Designing a minibinder for the UPF0215 protein MA_4269

The target was the UPF0215 protein MA_4269 from Methanosarcina acetivorans.

Target sequence: MDLDFHIKPEIRVLGIDDSALLNEKVMIVGTVFRGGDWMDGVLRSEITRDGLDATEVISTMIKNSRHYAQLRIVMLDGVTYGGFNVVDIEELYRETGLPVIVVMRAYPDFEKIRAALRHFSDGELRWEIIKKAGKIEKLVTEKNGTPIYIQKAGIGLKSAEKIVRLTSIRSNIPEPLRVAHLIATGIIFGESRGRA

Starting binder sequence: SLKDKFFKKAYDYREFIVNYFFIPGGSVLLFIILENGSIPVVLYRVEEDDSLSFVDVDGENDELSDEELKKLADEFLKEVLQ

Co-folded model of the target and the binder:
Amino acid sequence: MDLDFHIKPEIRVLGIDDSALLNEKVMIVGTVFRGGDWMDGVLRSEITRDGLDATEVISTMIKNSRHYAQLRIVMLDGVTYGGFNVVDIEELYRETGLPVIVVMRAYPDFEKIRAALRHFSDGELRWEIIKKAGKIEKLVTEKNGTPIYIQKAGIGLKSAEKIVRLTSIRSNIPEPLRVAHLIATGIIFGESRGRA
Amino acid sequence: SLKDKFFKKAYDYREFIVNYFFIPGGSVLLFIILENGSIPVVLYRVEEDDSLSFVDVDGENDELSDEELKKLADEFLKEVLQ
Repeated sequence: MDLDFHIKPEIRVLGIDDSALLNEKVMIVGTVFRGGDWMDGVLRSEITRDGLDATEVISTMIKNSRHYAQLRIVMLDGVTYGGFNVVDIEELYRETGLPVIVVMRAYPDFEKIRAALRHFSDGELRWEIIKKAGKIEKLVTEKNGTPIYIQKAGIGLKSAEKIVRLTSIRSNIPEPLRVAHLIATGIIFGESRGRA
Repeated sequence: SLKDKFFKKAYDYREFIVNYFFIPGGSVLLFIILENGSIPVVLYRVEEDDSLSFVDVDGENDELSDEELKKLADEFLKEVLQ
């Protein structure tokens, strides 16, 4: 017998991604969706490149949002934001009360991650935070058969998989994350236009 | 149809830089880069008749109210979509 709770098709899901690493601050973008169909809001904040403030900034952005009362799930595109500003998904769940689902297109290359972390005086601390995201589960969605990988906090695997499938209506990536990525990677701040 | 389109373009518009996103699924976003560095966002939805309906304004700033941001965004869209 499955003990899954009922997941409404219009469940409110927040997806978060970050911009390119162009300066000491990195923009983060959150998109609020009803399932995978409707975008109800967009959130924006900033984190420190390679800092340690991503968990606190994201938590504050969520709790200050007018969408907070309706949100049920937070989705992340991996746990490394703004370079190696690592997100502690257990703390994020604890602070917001919202389950966290981490979605990745590929299994992480932990040898490369650990090698990069050697350039940080607190690299072992960052590595421990990355490990706290827990077991990586493989999920094959029906869109194109290409697997994705998930981690979670505050939610069971069956429920996490249902929410990922429910929100992945245009690809194997949940719409809140896909749209946040499109925004975060596409914004132009003006320097490339030569006007100041 | 318009709901299936994706494009992104940046405009110099008055004293602002407006990043205009058309997202597949029928969402239209304007990220408005203000002179003080704030970047409020205005969100619209594409209706069945391809008209745009306002959804939301978000982003703290000391320069423009939500009403002023919506008015700015409406005027911008009239010029872009004519």

All structures and outcomes here are computed predictions, and none has been tested in the lab.

The first variant changed the binder's Leu29 to Val in its third strand, where the leucine lay against target Met39, Val42 and Ile183. The mutation was predicted to boost binding, making this variant the parent, the best design so far and the basis for further mutations. Valine kept only the Val42 contact, while binder Ala10 and Asp12 picked up target Arg193. Its branched shape suits strands, which may have outweighed its shorter reach.

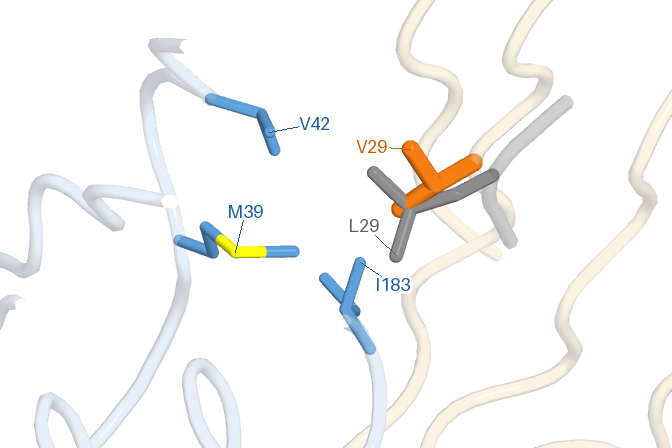
Binder Leu29 to Val, with the old side chain in gray, the new one in orange, and target Met39, Val42 and Ile183 in blue. Only one of the repeated predictions is pictured each time, with dashes for its possible hydrogen bonds; some don't hold up in repeat predictions, and the text doesn't count them.

Next came Ala10 to Gly in the binder's first strand. The alanine touched target Ile188 and Arg193 and shared a backbone hydrogen bond with target Gly194. This variant underperformed in silico and was dropped. Glycine only grazed those residues, probably because it has no methyl group to pack with and makes a strand more flexible.

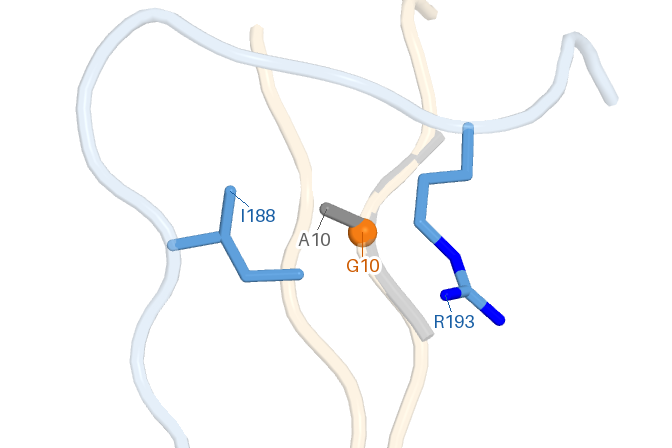
Binder Ala10 to Gly, beside target Ile188 and Arg193.

Further along that strand, binder Tyr13, which rested on target Ala196, was changed to Gln. The result was expected to be a far weaker binder and was discarded. Glutamine found no lasting partner, and the binder shifted, losing contacts from its Phe6, Lys8 and Ala10. The aromatic ring may have helped position the whole strand.

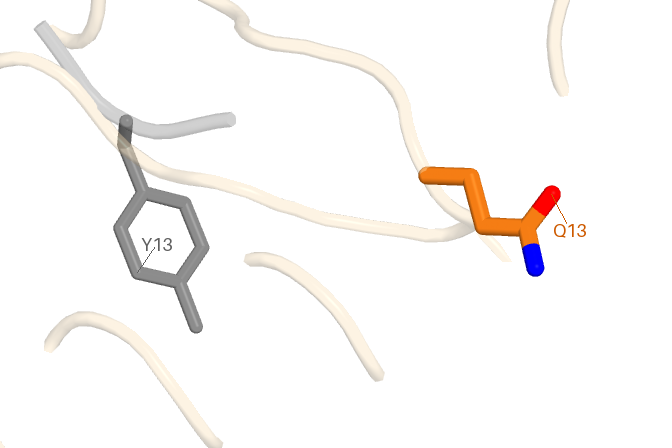
Binder Tyr13 to Gln, with the old binder overlaid on the new pose.

Another variant took binder Ala10, the neighbor of target Ile188 and Arg193, to Ser. It was predicted to diminish binding, so alanine stayed. Serine merely brushed target Ser192 and Arg195, and binder Asn19 stopped packing against target Ile187 and Ile188. Together with the glycine result, this suggested that the site prefers a nonpolar methyl group.

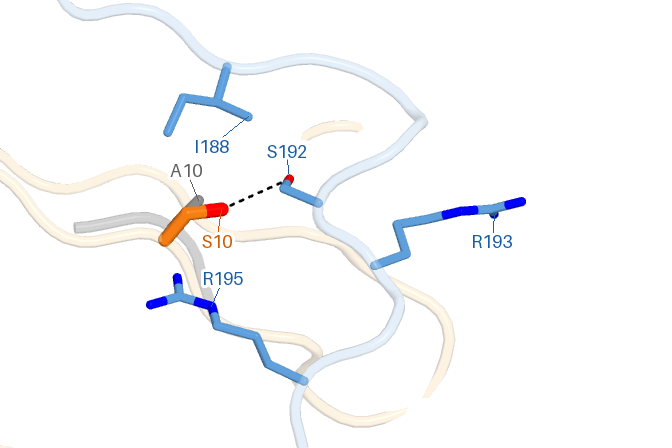
Binder Ala10 to Ser, with target Ile188, Ser192, Arg193 and Arg195.

In the binder's helix, Glu79 to Ser replaced a residue that just reached target Ala196. Predicted binding was about the same, and the parent was retained. Serine made a similarly faint contact, as might be expected of a peripheral position, although binder Ala10 lost touch with target Arg193.

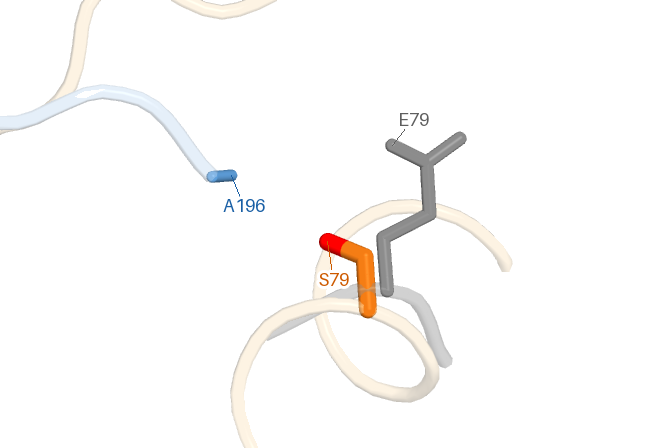
Binder Glu79 to Ser, near target Ala196.

Val41 to Ile altered the binder's fourth strand where it met target Val42. This variant outperformed the parent in silico and replaced it. Isoleucine had the same partner, so the contacts alone did not explain the gain, but its extra carbon may have filled the nonpolar space more snugly.

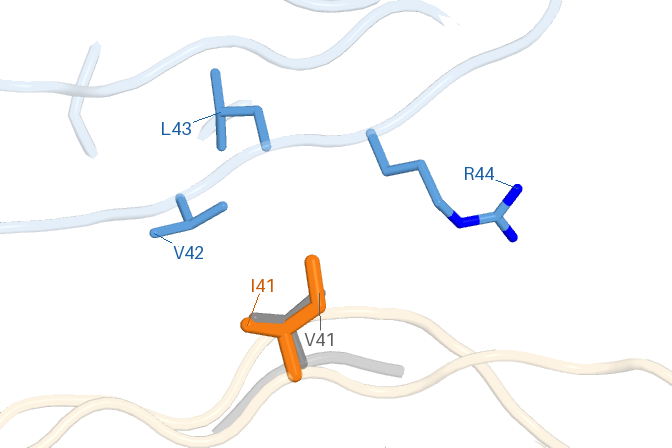
Binder Val41 to Ile, with target Val42, Leu43 and Arg44.

Binder Lys9, a first-strand residue with no consistent target contact, was then mutated to Phe. Binding was predicted to diminish sharply, and lysine was kept. The variant could not be placed reliably on the target, leaving the cause uncertain. Trading a charge for a bulky hydrophobic ring may have disturbed how the strand sat.

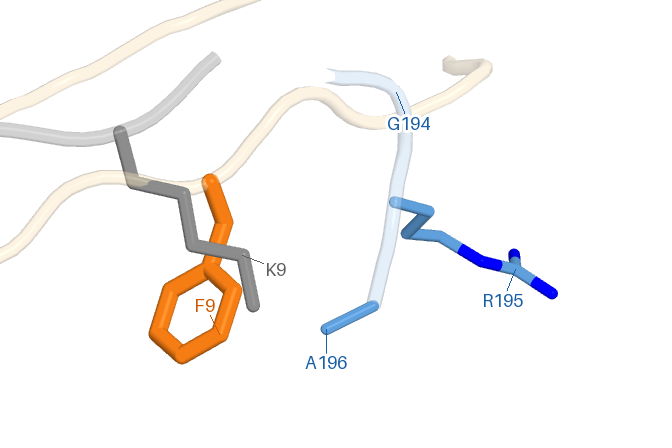
Binder Lys9 to Phe, with target Gly194, Arg195 and Ala196.

Arg45 to His changed a residue in the binder's fourth strand that leaned on target Trp38 and formed a salt bridge with target Asp40. The variant roughly matched the parent in silico and was not adopted. Histidine still met Trp38 but made no salt bridge, suggesting that the charge pair contributed little overall.

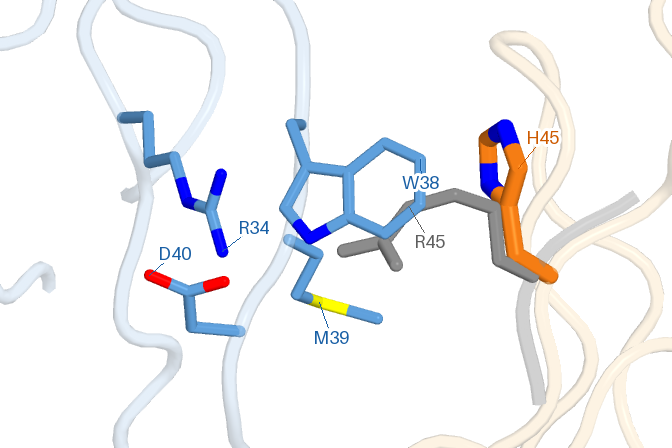
Binder Arg45 to His, with target Arg34, Trp38, Met39 and Asp40.

Phe7 to Tyr added a hydroxyl to a ring in the binder's first strand that had no regular partner on the target. Predicted binding hardly moved, and phenylalanine stayed. Tyrosine did not engage the target either, so the hydroxyl presumably had nothing to offer the interface.

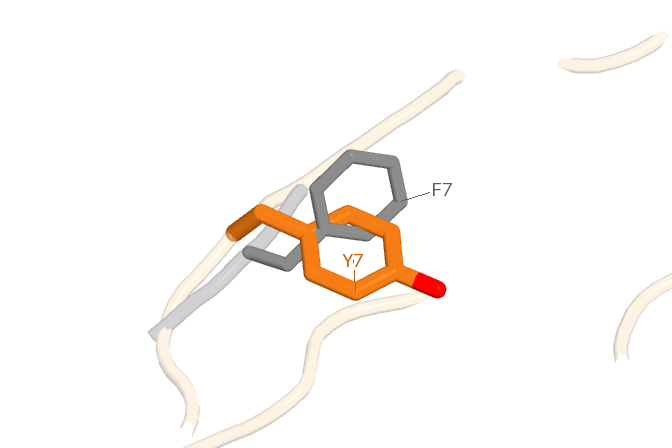
Binder Phe7 to Tyr in close-up.

In the binder's fifth strand, Asp58 lightly touched target Val42, Leu43 and Arg66. Changing it to Thr was expected to give a comparable binder, and the parent stood. Threonine formed a hydrogen bond to the backbone of target Val42. Such a bond often just replaces one to water, which could explain the lack of benefit.

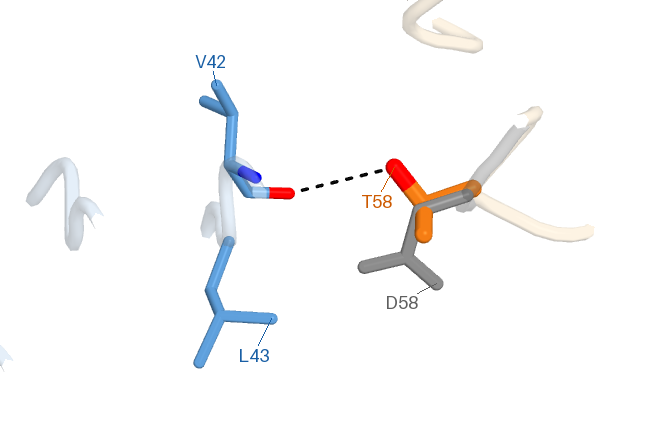
Binder Asp58 to Thr, beside target Val42 and Leu43.

Next door, binder Val57, whose backbone hydrogen-bonded to target Arg66, was changed to Ile. This variant was expected to be a stronger binder and became the parent. The backbone bond persisted, while binder Ile41 reached target Leu43 and binder Asp56 gained a hydrogen bond to target His67. The larger side chain may have acted indirectly, settling its neighbors against the target.

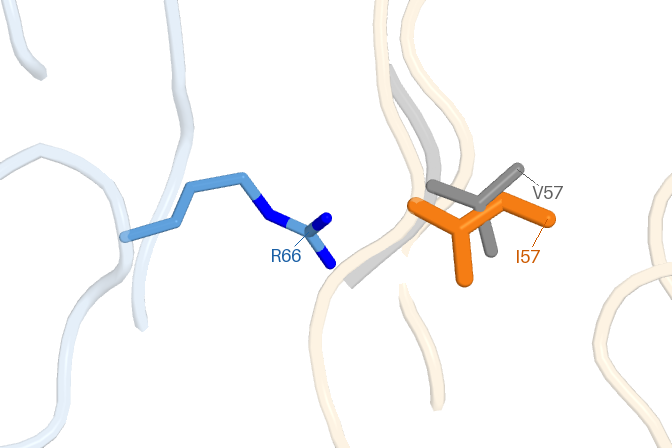
Binder Val57 to Ile, next to target Arg66.

Ile17 to Phe put a ring in the binder's second strand, where isoleucine contacted target Arg193. It performed about like the parent in silico and was set aside. Phenylalanine spread across target Ile188, Phe189, Gly190 and Arg193, but binder Tyr11 lost target Ala196 and binder Asp12 lost its backbone bond to target Gly194. The gains and losses plausibly canceled.

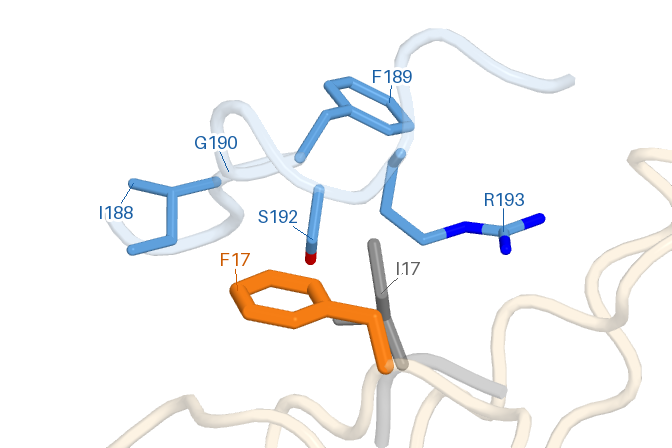
Binder Ile17 to Phe, with target Ile188, Phe189, Gly190, Ser192 and Arg193.

Binder Ile41, now touching target Val42 and Leu43, was then changed to Val. The variant underperformed in silico, so isoleucine remained. Valine held Val42 but fell short of Leu43, supporting the idea that the extra carbon improved packing here.

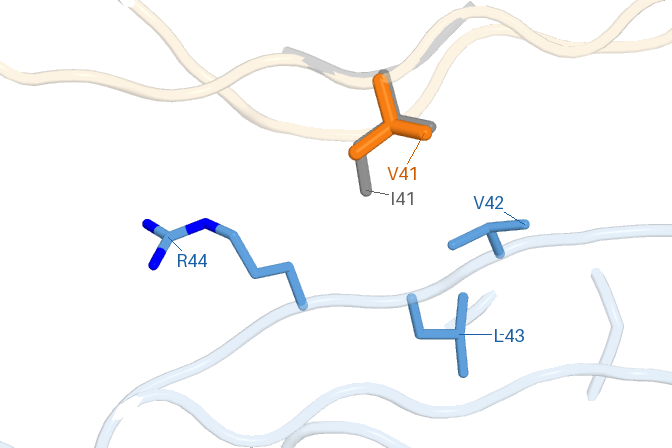
Binder Ile41 to Val, with target Val42, Leu43 and Arg44.

Tyr11 to Trp enlarged a ring in the binder's first strand that lay against target Arg195 and Ala196. This was expected to be a much weaker binder and was rejected. Tryptophan made no stable contact, and the binder moved. Its Phe21, Val29 and Phe31 gained contacts on a target helix, but its Lys8, Ala10 and Asp12 each lost one. The larger ring probably did not fit where tyrosine had.

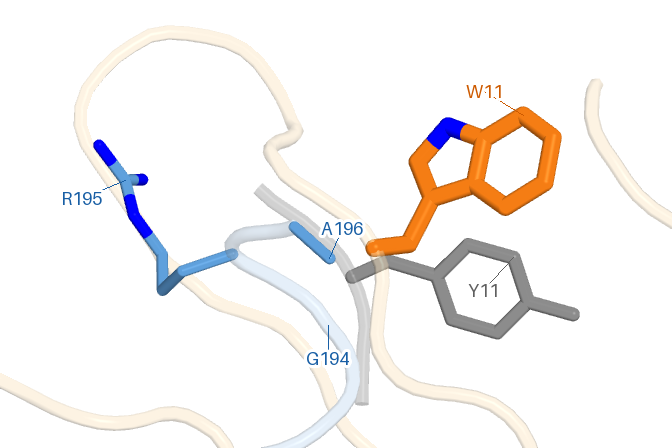
Binder Tyr11 to Trp, with target Gly194, Arg195 and Ala196.

In the loop after the binder's second strand, Pro24, which sat against target Arg170, was mutated to Ile. The variant underperformed by a wide margin in silico, and proline was retained. No dependable bound arrangement emerged, so there were no new contacts to interpret. Proline restricts the backbone and may have held the loop in shape.

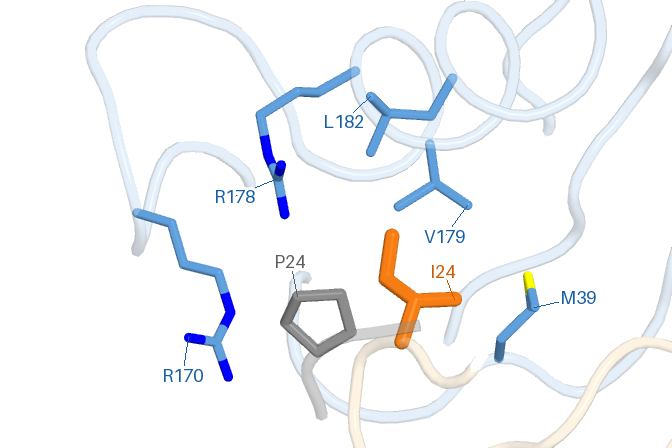
Binder Pro24 to Ile, overlaid on the parent's pose, with target Met39, Arg170, Arg178, Val179 and Leu182.

Phe22 to Ile changed a second-strand binder residue that had no sustained contact with the target. It was predicted to boost binding and was carried forward. Isoleucine did not engage the target either, though binder Arg45 gained a hydrogen bond to the backbone of target Met39. The contacts gave no clear explanation, but isoleucine's preference for strands may have steadied the sheet.

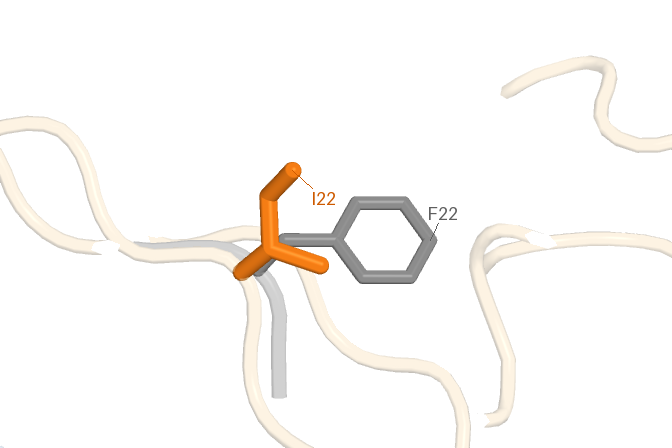
Binder Phe22 to Ile in close-up.

Asn36 to Asp placed a negative charge at a binder loop position with no settled target partner. Predicted binding was essentially unchanged, and the mutation was not kept. Aspartate also stayed off the interface. The bond from binder Arg45 to target Met39 disappeared, suggesting that it was not the main source of the preceding gain.

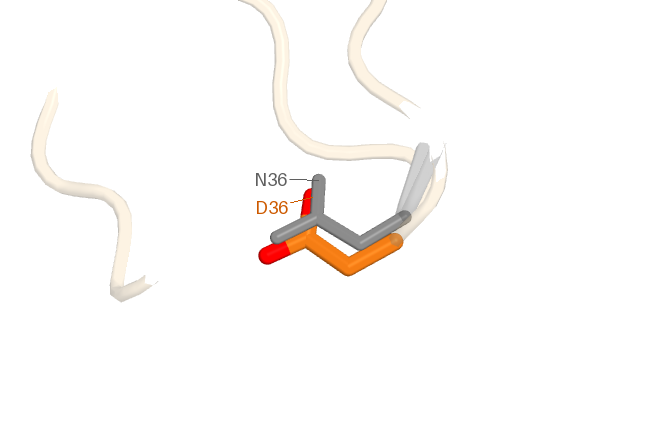
Binder Asn36 to Asp in close-up.

Binder Ile17, which in this parent only skimmed target Ile188 and Phe189, was changed to Tyr. The variant was about level with the parent in silico, so isoleucine stayed. Like phenylalanine, tyrosine covered target Ile188, Phe189, Gly190 and Arg193. Extra contact at this position again seemed to bring no net benefit.

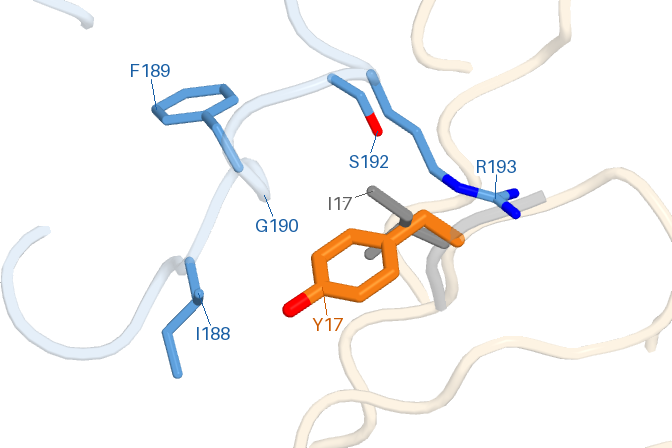
Binder Ile17 to Tyr, with target Ile188, Phe189, Gly190, Ser192 and Arg193.

The best design combined Leu29 to Val, Val41 to Ile, Val57 to Ile and Phe22 to Ile. It was expected to be a far stronger binder than the starting design, and its interface was predicted with confidence.

Final binder sequence: SLKDKFFKKAYDYREFIVNYFIIPGGSVVLFIILENGSIPIVLYRVEEDDSLSFVDIDGENDELSDEELKKLADEFLKEVLQ

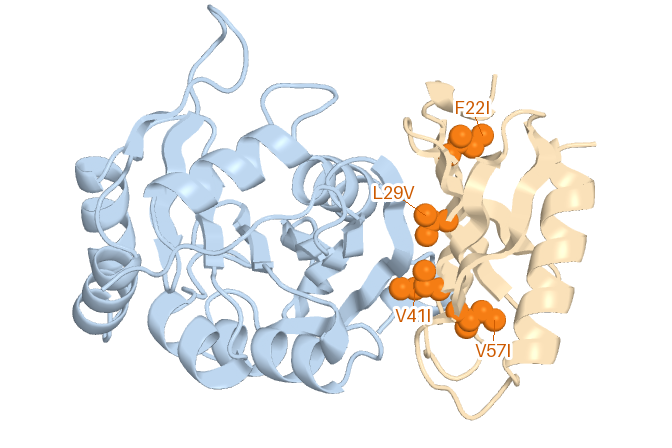
The final complex, with the target in pale blue, the binder in pale orange and the mutated side chains as orange spheres.

For this target, the predictions favored a largely nonpolar sheet covering two patches. On one, binder Phe6, Ala10, Phe21, Ile23, Phe31 and Ile33 met the target stretch from Val179 to Phe189, with binder Asn19 bonding to the backbone of target Ile188. On the other, binder Val29, Phe31, Ile39, Ile41 and Leu43 covered target Met39 through Arg44, while binder Asp56 paired with target Arg66 and His67 nearby. Most of these binder positions were never varied, so their roles rested on modeled contacts alone.

Among the binder side chains tried, the predictions favored ones that branch close to the backbone at several strand positions: Val at 29 and Ile at 22, 41 and 57. They also favored keeping the charged Lys9, the small nonpolar Ala10, the rings of Tyr11 and Tyr13, and the rigid Pro24. Aromatic bulk at 17 and an added hydrogen bond at 58 brought no clear gain. The changes to avoid, by these predictions, were those that loosened the first strand from the target's C-terminal tail or removed the loop proline.